# A nanobody interface with a Methanobacterium DUF2267 protein

The target is a DUF2267 domain-containing protein from Methanobacterium, or possibly one domain of it. The binding site combines a helical surface, bearing both acidic and hydrophobic side chains, with an adjoining loop. The binder is a 126-residue nanobody, numbered sequentially rather than by an antibody scheme. All structures and binding outcomes here are computed predictions, and none has been measured.

Target sequence: MVKTAFSSIEKSTQKTKEWLHEMQDDLGWEDENMVYIAFRSVIQTLRDRLPLEEAIELGDELPMVMKGIYYEGYSTRHKPDKIKNREEFFQKVQEKTPKRPIKTEEATRAVFHLLENRLGGAGEIKQVRSNLPKDIQNLWKSSTSKK

Starting nanobody: QVQLVESGGGLVQAGGSLRLSCAVSGRTSDINIMGWFRQAPGKEREFVATILLLFNVELYADSVKGRFTISRDTAKNMVFLQMNSLKIEDTALYYCAVTRSSSAKALIRPDGMDYWGQGTQVTVSS

Structure prediction before any mutation:
Amino acid sequence: MVKTAFSSIEKSTQKTKEWLHEMQDDLGWEDENMVYIAFRSVIQTLRDRLPLEEAIELGDELPMVMKGIYYEGYSTRHKPDKIKNREEFFQKVQEKTPKRPIKTEEATRAVFHLLENRLGGAGEIKQVRSNLPKDIQNLWKSSTSKK
Amino acid sequence: QVQLVESGGGLVQAGGSLRLSCAVSGRTSDINIMGWFRQAPGKEREFVATILLLFNVELYADSVKGRFTISRDTAKNMVFLQMNSLKIEDTALYYCAVTRSSSAKALIRPDGMDYWGQGTQVTVSS
């Protein structure tokens, strides 16, 4: 029997799984561990690129378990990172997965699409996107996006 | 009903160190964010360092990164600010603050905090 506090944790865990399965379906990847690593690497790179206020506001929109993933290792010591284009963004993503090669552009587009699908009704995703260089903003555009 | 009492301020030469302490008492079990803010003469109160307790995430203002460290003693309900390599521009009244709010804005904005101490003066001389 699960008490109300434990039920809240399980609901957040279930929500997190739903998000990652959606991302997995979008990517077509069989390895769930690779989906998780890609999600973690991209969302933490985005966190590190955003101005401090925007990074915190994005964190507020995430399910509780995903907040933990998002905030792990976060330090404002040298943030925001100076990332000027998509190639620099992809390099930062790959640095967070140095022993596991991933298709960094594909992973990035999948995470941005996931954020748009799950959070696009809130103004915070529009603000996150607008804080990025145009080259990176264009990664939000996908042939699978709905209008 | 939360009370906050700061201590550890004083006069120090540039390059020196101070450690601020904040004793937190009253109903503390549902505090989500705690930290330090400061107000220099003629300026608005500004974020220095805060902790989001649930995830143990520490945030620092750009002006203090690498020089200041926030920490806490959960058993004694205390929060600390270790200030190293102090600069003249660090001169300010330093406030301890806490909130029950879960809003991320409270991590970096004074208007997100529920309870404030009276402040402790830090003065850095050349």

In the starting model, CDR2 residues Leu52, Phe55 and Val57 gather around target Tyr71, while binder Leu59 lies against target Leu52, Ile56 and Tyr74. CDR3 covers the helix bearing target Glu53, Ile56 and Asp60, with a salt bridge from binder Arg109 to Glu53. The framework reaches the target loop around Thr76. Every mutation below is in the nanobody, and each mutant is compared with the parent sequence, the best design up to that point.

## CDR3 and the acidic helix

The first mutant, S102P/S103K, ranks better and becomes the parent sequence. Both serines only graze target Asp60. Afterwards, Pro102 has no lasting target contact, but Lys103 packs against Asp60. A long, positively charged side chain plausibly suits this acidic spot, and proline may stiffen the loop, although their contributions cannot be separated here.

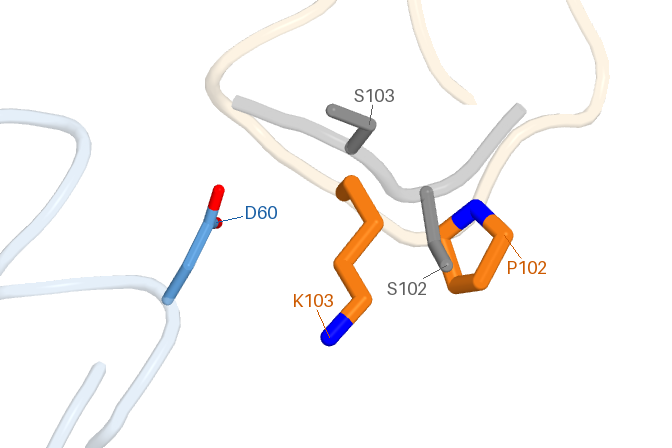
S102P/S103K near target Asp60, with old side chains in gray, new ones in orange and target residues in blue. The close-ups each come from a single predicted structure, whose polar contacts are dashed; the text goes by what most predictions agree on, which may be fewer bonds.

N32A/K105W is disfavored by the calculation and is dropped. In the parent, CDR1 residue Asn32 makes no steady contact with the target, and Lys105 hydrogen-bonds through its backbone to target Asp60. The mutant cannot be placed confidently, so its contacts offer no explanation.

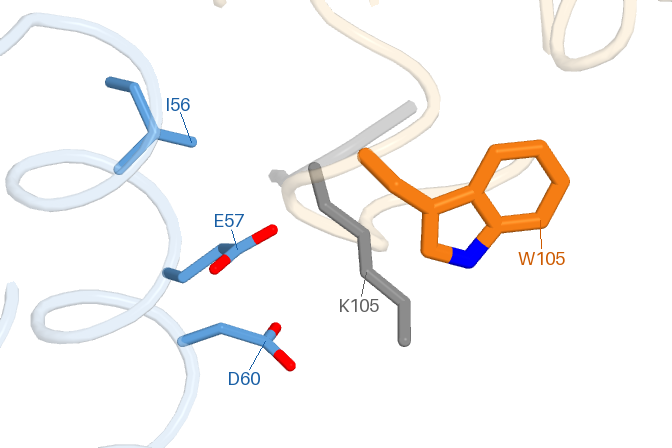
K105W with target Ile56, Glu57 and Asp60.

K105W/I108L ranks about the same as the parent, which is retained. Trp105 keeps the backbone hydrogen bond to target Asp60, while Leu108 touches target Leu52 as well as the Glu53 contacted by isoleucine. Both mutations may be neutral here, or their effects may cancel.

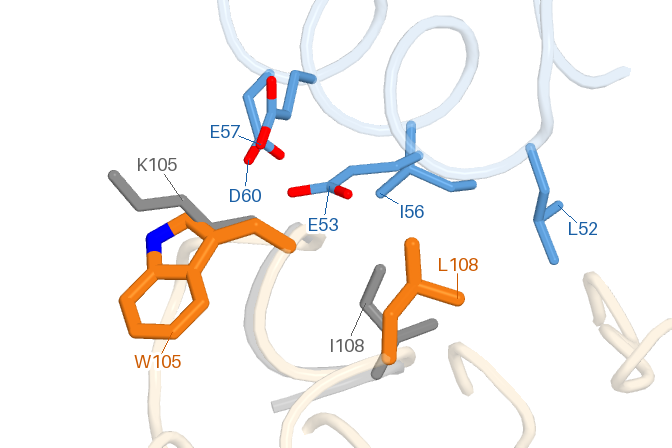
K105W/I108L with target Leu52, Glu53, Ile56, Glu57 and Asp60.

## CDR2 and the target tyrosines

V57A is expected to enhance affinity and is carried forward. Alanine packs against target Tyr71 and Tyr74 just as valine does, but its neighbor changes: binder Glu58 now forms backbone-to-backbone hydrogen bonds with target Tyr74 and Thr76 and rests against Ser75. Removing the branched side chain probably lets the two backbones approach closely enough to pair.

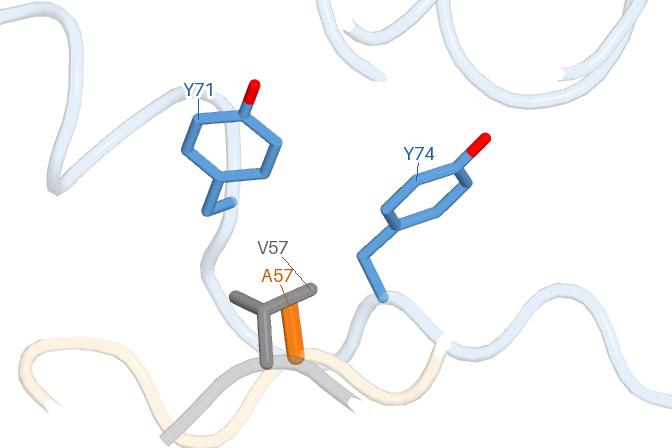
V57A beside target Tyr71 and Tyr74.

F55S/A57G ranks far worse and is discarded. The parent's Phe55 lies over target Lys67, Gly68 and Tyr71, with Ala57 against both tyrosines; the mutant has no reliable pose. Serine removes a broad hydrophobic surface, while glycine removes the remaining methyl group and loosens the backbone. Either loss could be responsible.

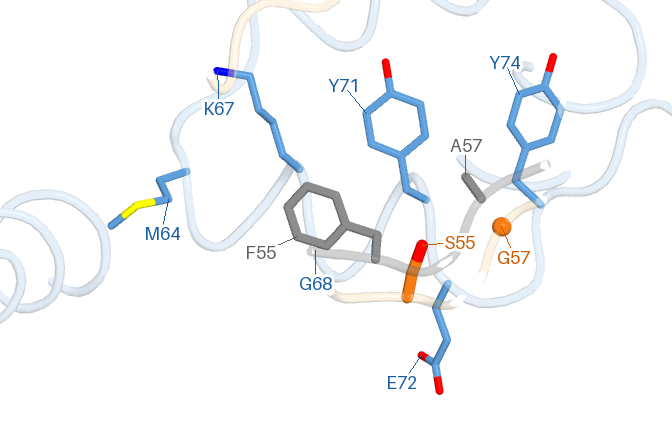
F55S/A57G with target residues including Lys67, Gly68, Tyr71 and Tyr74.

## Helix packing and backbone pairing

N32A/I108L is computed to be strongly favorable and becomes the new parent sequence. Position 32 remains without a steady target contact, and Leu108 packs against target Glu53 and Ile56 as isoleucine does in the parent. Binder Lys103, whose packing on target Asp60 is not steady in that parent, regains it. Subtle changes in loop shape may be involved, but the contacts do not explain so large a gain or assign it to either mutation.

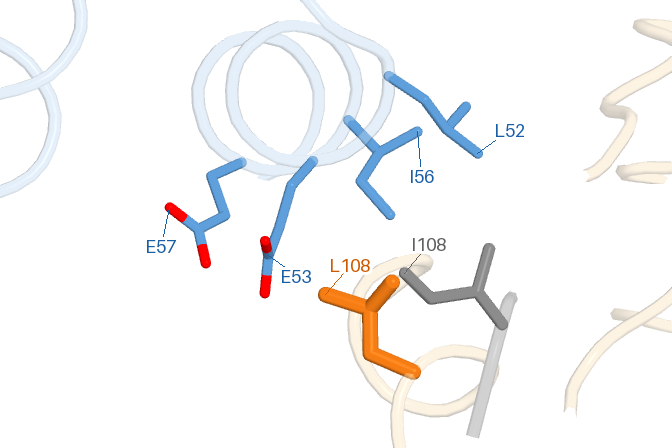
I108L with target Leu52, Glu53, Ile56 and Glu57.

The reversion A57V is expected to reduce affinity sharply, so alanine stays. Valine still touches target Tyr71 and Tyr74, but binder Glu58 loses its backbone pairing with Tyr74 and its packing on Ser75. Binder Lys103 also leaves target Asp60. New contacts from binder Leu108 to target Leu52, and a salt bridge from binder Arg109 to target Glu53, do not compensate. This supports the inference that valine holds the backbones apart.

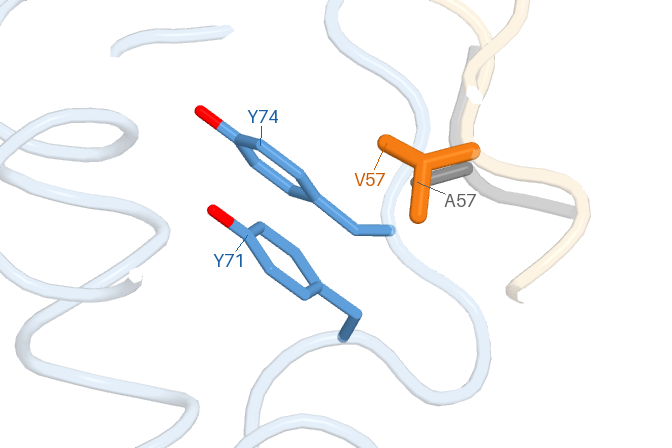
A57V beside target Tyr71 and Tyr74.

## The region around target Asp60

L53V/K105W is strongly disfavored by the calculation and is not kept. Neither leucine nor valine at CDR2 position 53 engages the target steadily. Trp105 loses the backbone hydrogen bond that lysine makes to target Asp60, and binder Ala104 trades its own for simple packing. Binder Lys103 also leaves Asp60, and Leu108 shifts from target Ile56 toward Leu52. CDR3 appears to be displaced, though this pair cannot show which mutation moves it.

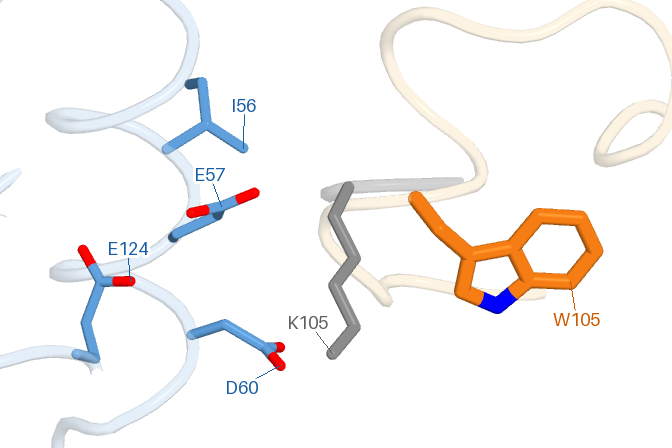
K105W with target Ile56, Glu57, Asp60 and Glu124.

K103H ranks far worse, leaving the parent unchanged. Where lysine packs against target Asp60, histidine only brushes it, and an added contact between binder Leu108 and target Leu52 does not make up the difference. Histidine is shorter and mostly uncharged at neutral pH, so the result suggests that this position benefits from reach, positive charge or both.

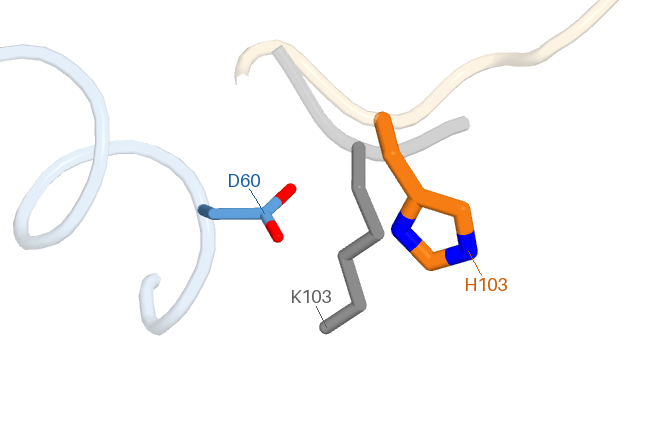
K103H next to target Asp60.

R100Y/K105W is computed to be highly unfavorable and is set aside. Position 100 has no steady target contact with either side chain. Trp105 settles against target Glu53 and Glu57, giving up the backbone hydrogen bond to Asp60. Binder Lys103 loses Asp60 too, while Leu108 gains target Leu52. The ring finds a surface to rest on, apparently at the expense of the loop's hold on Asp60.

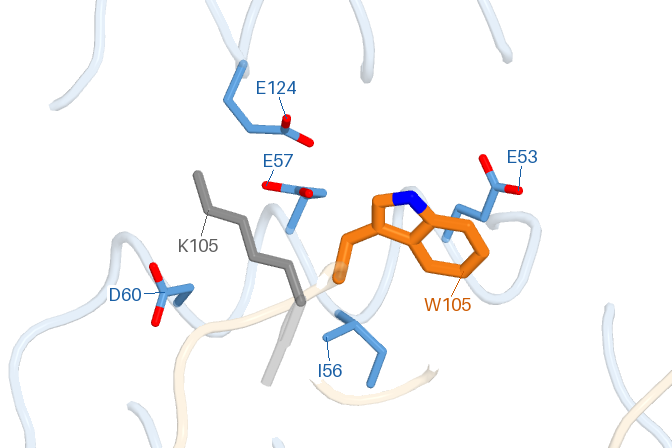
K105W with target Glu53, Ile56, Glu57, Asp60 and Glu124.

K105W alone is expected to reduce affinity greatly, and lysine is retained. Tryptophan makes only a glancing contact with target Ile56, and the backbone hydrogen bond to Asp60 disappears. Binder Lys103 again loses Asp60 as Leu108 gains target Leu52. This mutation is therefore sufficient for a large predicted loss in the current parent, perhaps because a bulky, neutral ring suits the acidic surface poorly. The earlier tie with K105W/I108L, which keeps the hydrogen bond, suggests that the cost depends on the surrounding sequence.

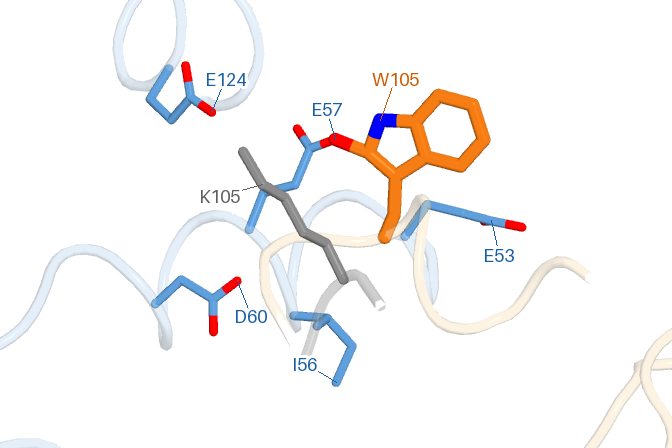
K105W with target Glu53, Ile56, Glu57, Asp60 and Glu124.

## The CDR2 and CDR3 contact patches

A57V/R100Y ranks far worse and is rejected. In the parent, Ala57 contacts target Tyr71 and Tyr74, while Arg100 has no steady partner on the target. No confident pose emerges for the mutant. Since A57V is strongly disfavored by itself, the result says little about Tyr100.

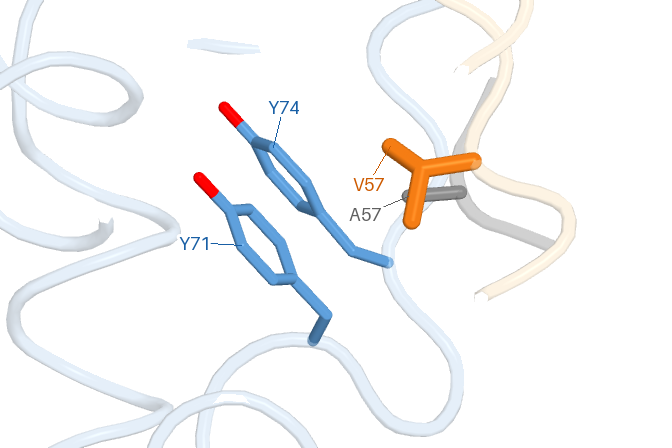
A57V with target Tyr71 and Tyr74.

L54V/A57V is also computed to be strongly unfavorable and is dropped. Position 54 lacks steady target contact before and after, and Val57 keeps both tyrosine contacts. Binder Glu58 gains a backbone hydrogen bond to target Thr76 but loses its pairing with Tyr74 and packing on Ser75, while binder Leu59 loses Tyr74. The pattern resembles A57V alone, leaving the effect of L54V unresolved.

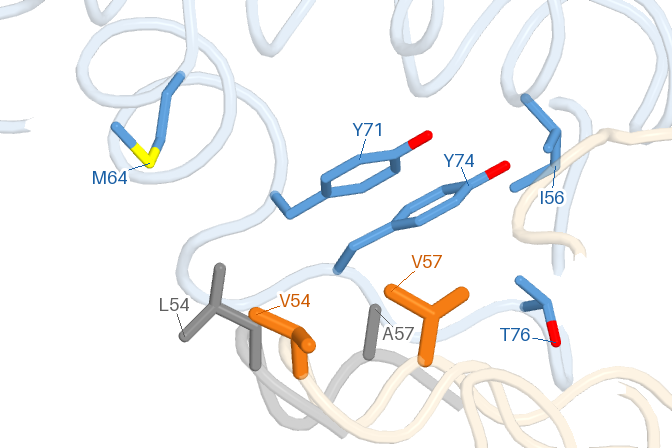
L54V/A57V with target Ile56, Met64, Tyr71, Tyr74 and Thr76.

R100Y/L107A is favored by the calculation and becomes the parent sequence. Tyr100, like arginine, makes no lasting target contact, and Ala107 gives up leucine's packing on target Ile56. Elsewhere, binder Glu58 gains a hydrogen bond to target Ser75, and binder Leu108 gains target Leu52. A smaller residue at 107 may let the interface settle, but neither mutation is tested alone. The Leu52 contact is a weak explanation, since it also appears in several disfavored mutants.

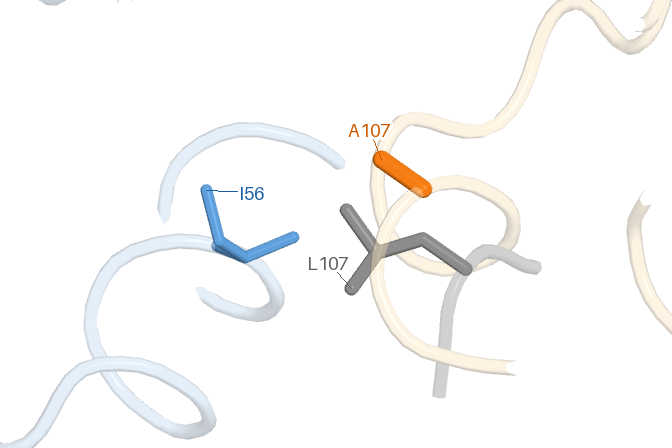
L107A beside target Ile56.

F55L/L59T is expected to reduce affinity substantially and is not adopted. It replaces the ring lying over target Lys67, Gly68 and Tyr71, and puts a short, polar threonine where leucine packs against target Leu52, Ile56 and Tyr74. The mutant's pose is uncertain. Reduced hydrophobic coverage is a reasonable explanation, but cannot be traced to one position.

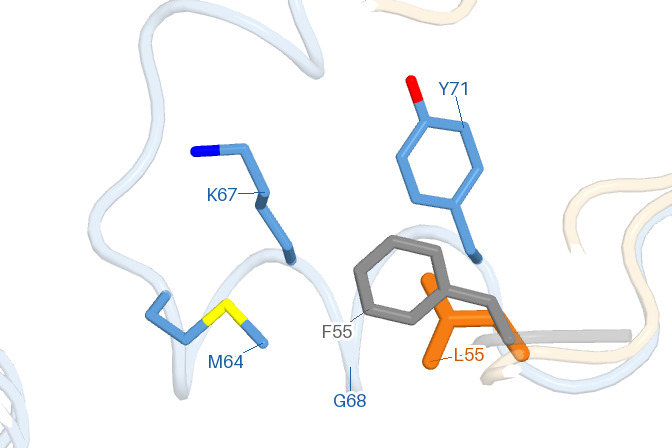
F55L, overlaid on the parent's pose, with target Met64, Lys67, Gly68 and Tyr71.

F55Y/A57E ranks far worse, and the parent stands. With no dependable pose, it is unclear what becomes of the packing of Phe55 on target Lys67, Gly68 and Tyr71, or of Ala57 on Tyr71 and Tyr74. Glutamate adds bulk and charge where even valine is disfavored, which could account for the loss. The added hydroxyl at position 55 cannot be judged separately.

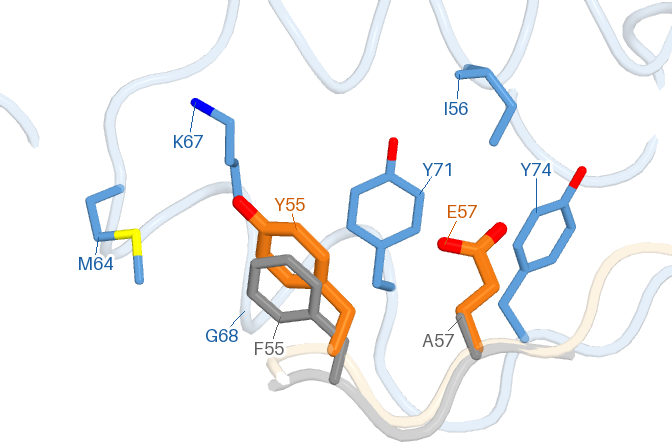
F55Y/A57E, overlaid on the parent's pose, with target residues including Lys67, Gly68, Tyr71 and Tyr74.

## The complete interface

The best design carries N32A/V57A/R100Y/S102P/S103K/L107A/I108L. It ranks far better than the starting nanobody, and its interface is predicted with confidence.

Final nanobody: QVQLVESGGGLVQAGGSLRLSCAVSGRTSDIAIMGWFRQAPGKEREFVATILLLFNAELYADSVKGRFTISRDTAKNMVFLQMNSLKIEDTALYYCAVTYSPKAKAALRPDGMDYWGQGTQVTVSS

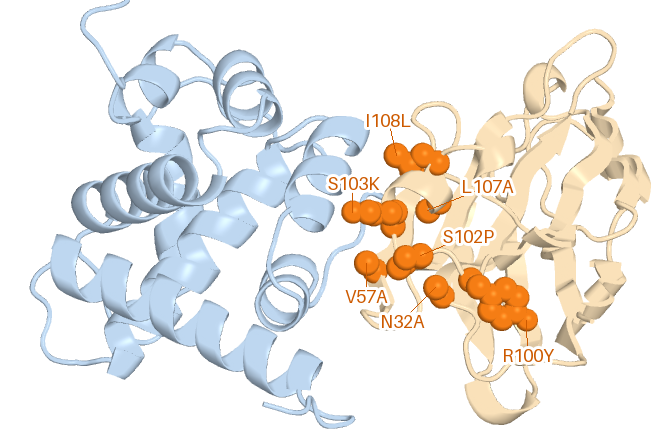
The final complex, with the target in pale blue, the binder in pale orange and side chains that differ from the start as orange spheres.

The predictions favor a binder that covers the target's hydrophobic surface while pairing with the backbone of its loop. The clearest preference is alanine at binder position 57, which appears to touch target Tyr71 and Tyr74 while letting binder Glu58 pair with Tyr74 and Thr76. Around it, binder Leu52, Phe55 and Leu59 provide hydrophobic packing, although none is tested individually. The framework extends the modelled interface, with Phe47 against target Leu52, and Tyr60, Lys65, Gly66 and Thr69 along the target loop from Thr76 to Lys79.

On the acidic helix, the calculations favor lysines at binder positions 103 and 105, with the backbones of Ala104 and Lys105 hydrogen-bonded to target Asp60. Binder Leu108 covers target Leu52, Glu53 and Ile56, and neither a large side chain at 107 nor the starting Arg109 salt bridge appears necessary. The predictions argue against valine at 57, histidine at 103 and tryptophan at 105 and, less directly, against replacing Phe55 or Leu59.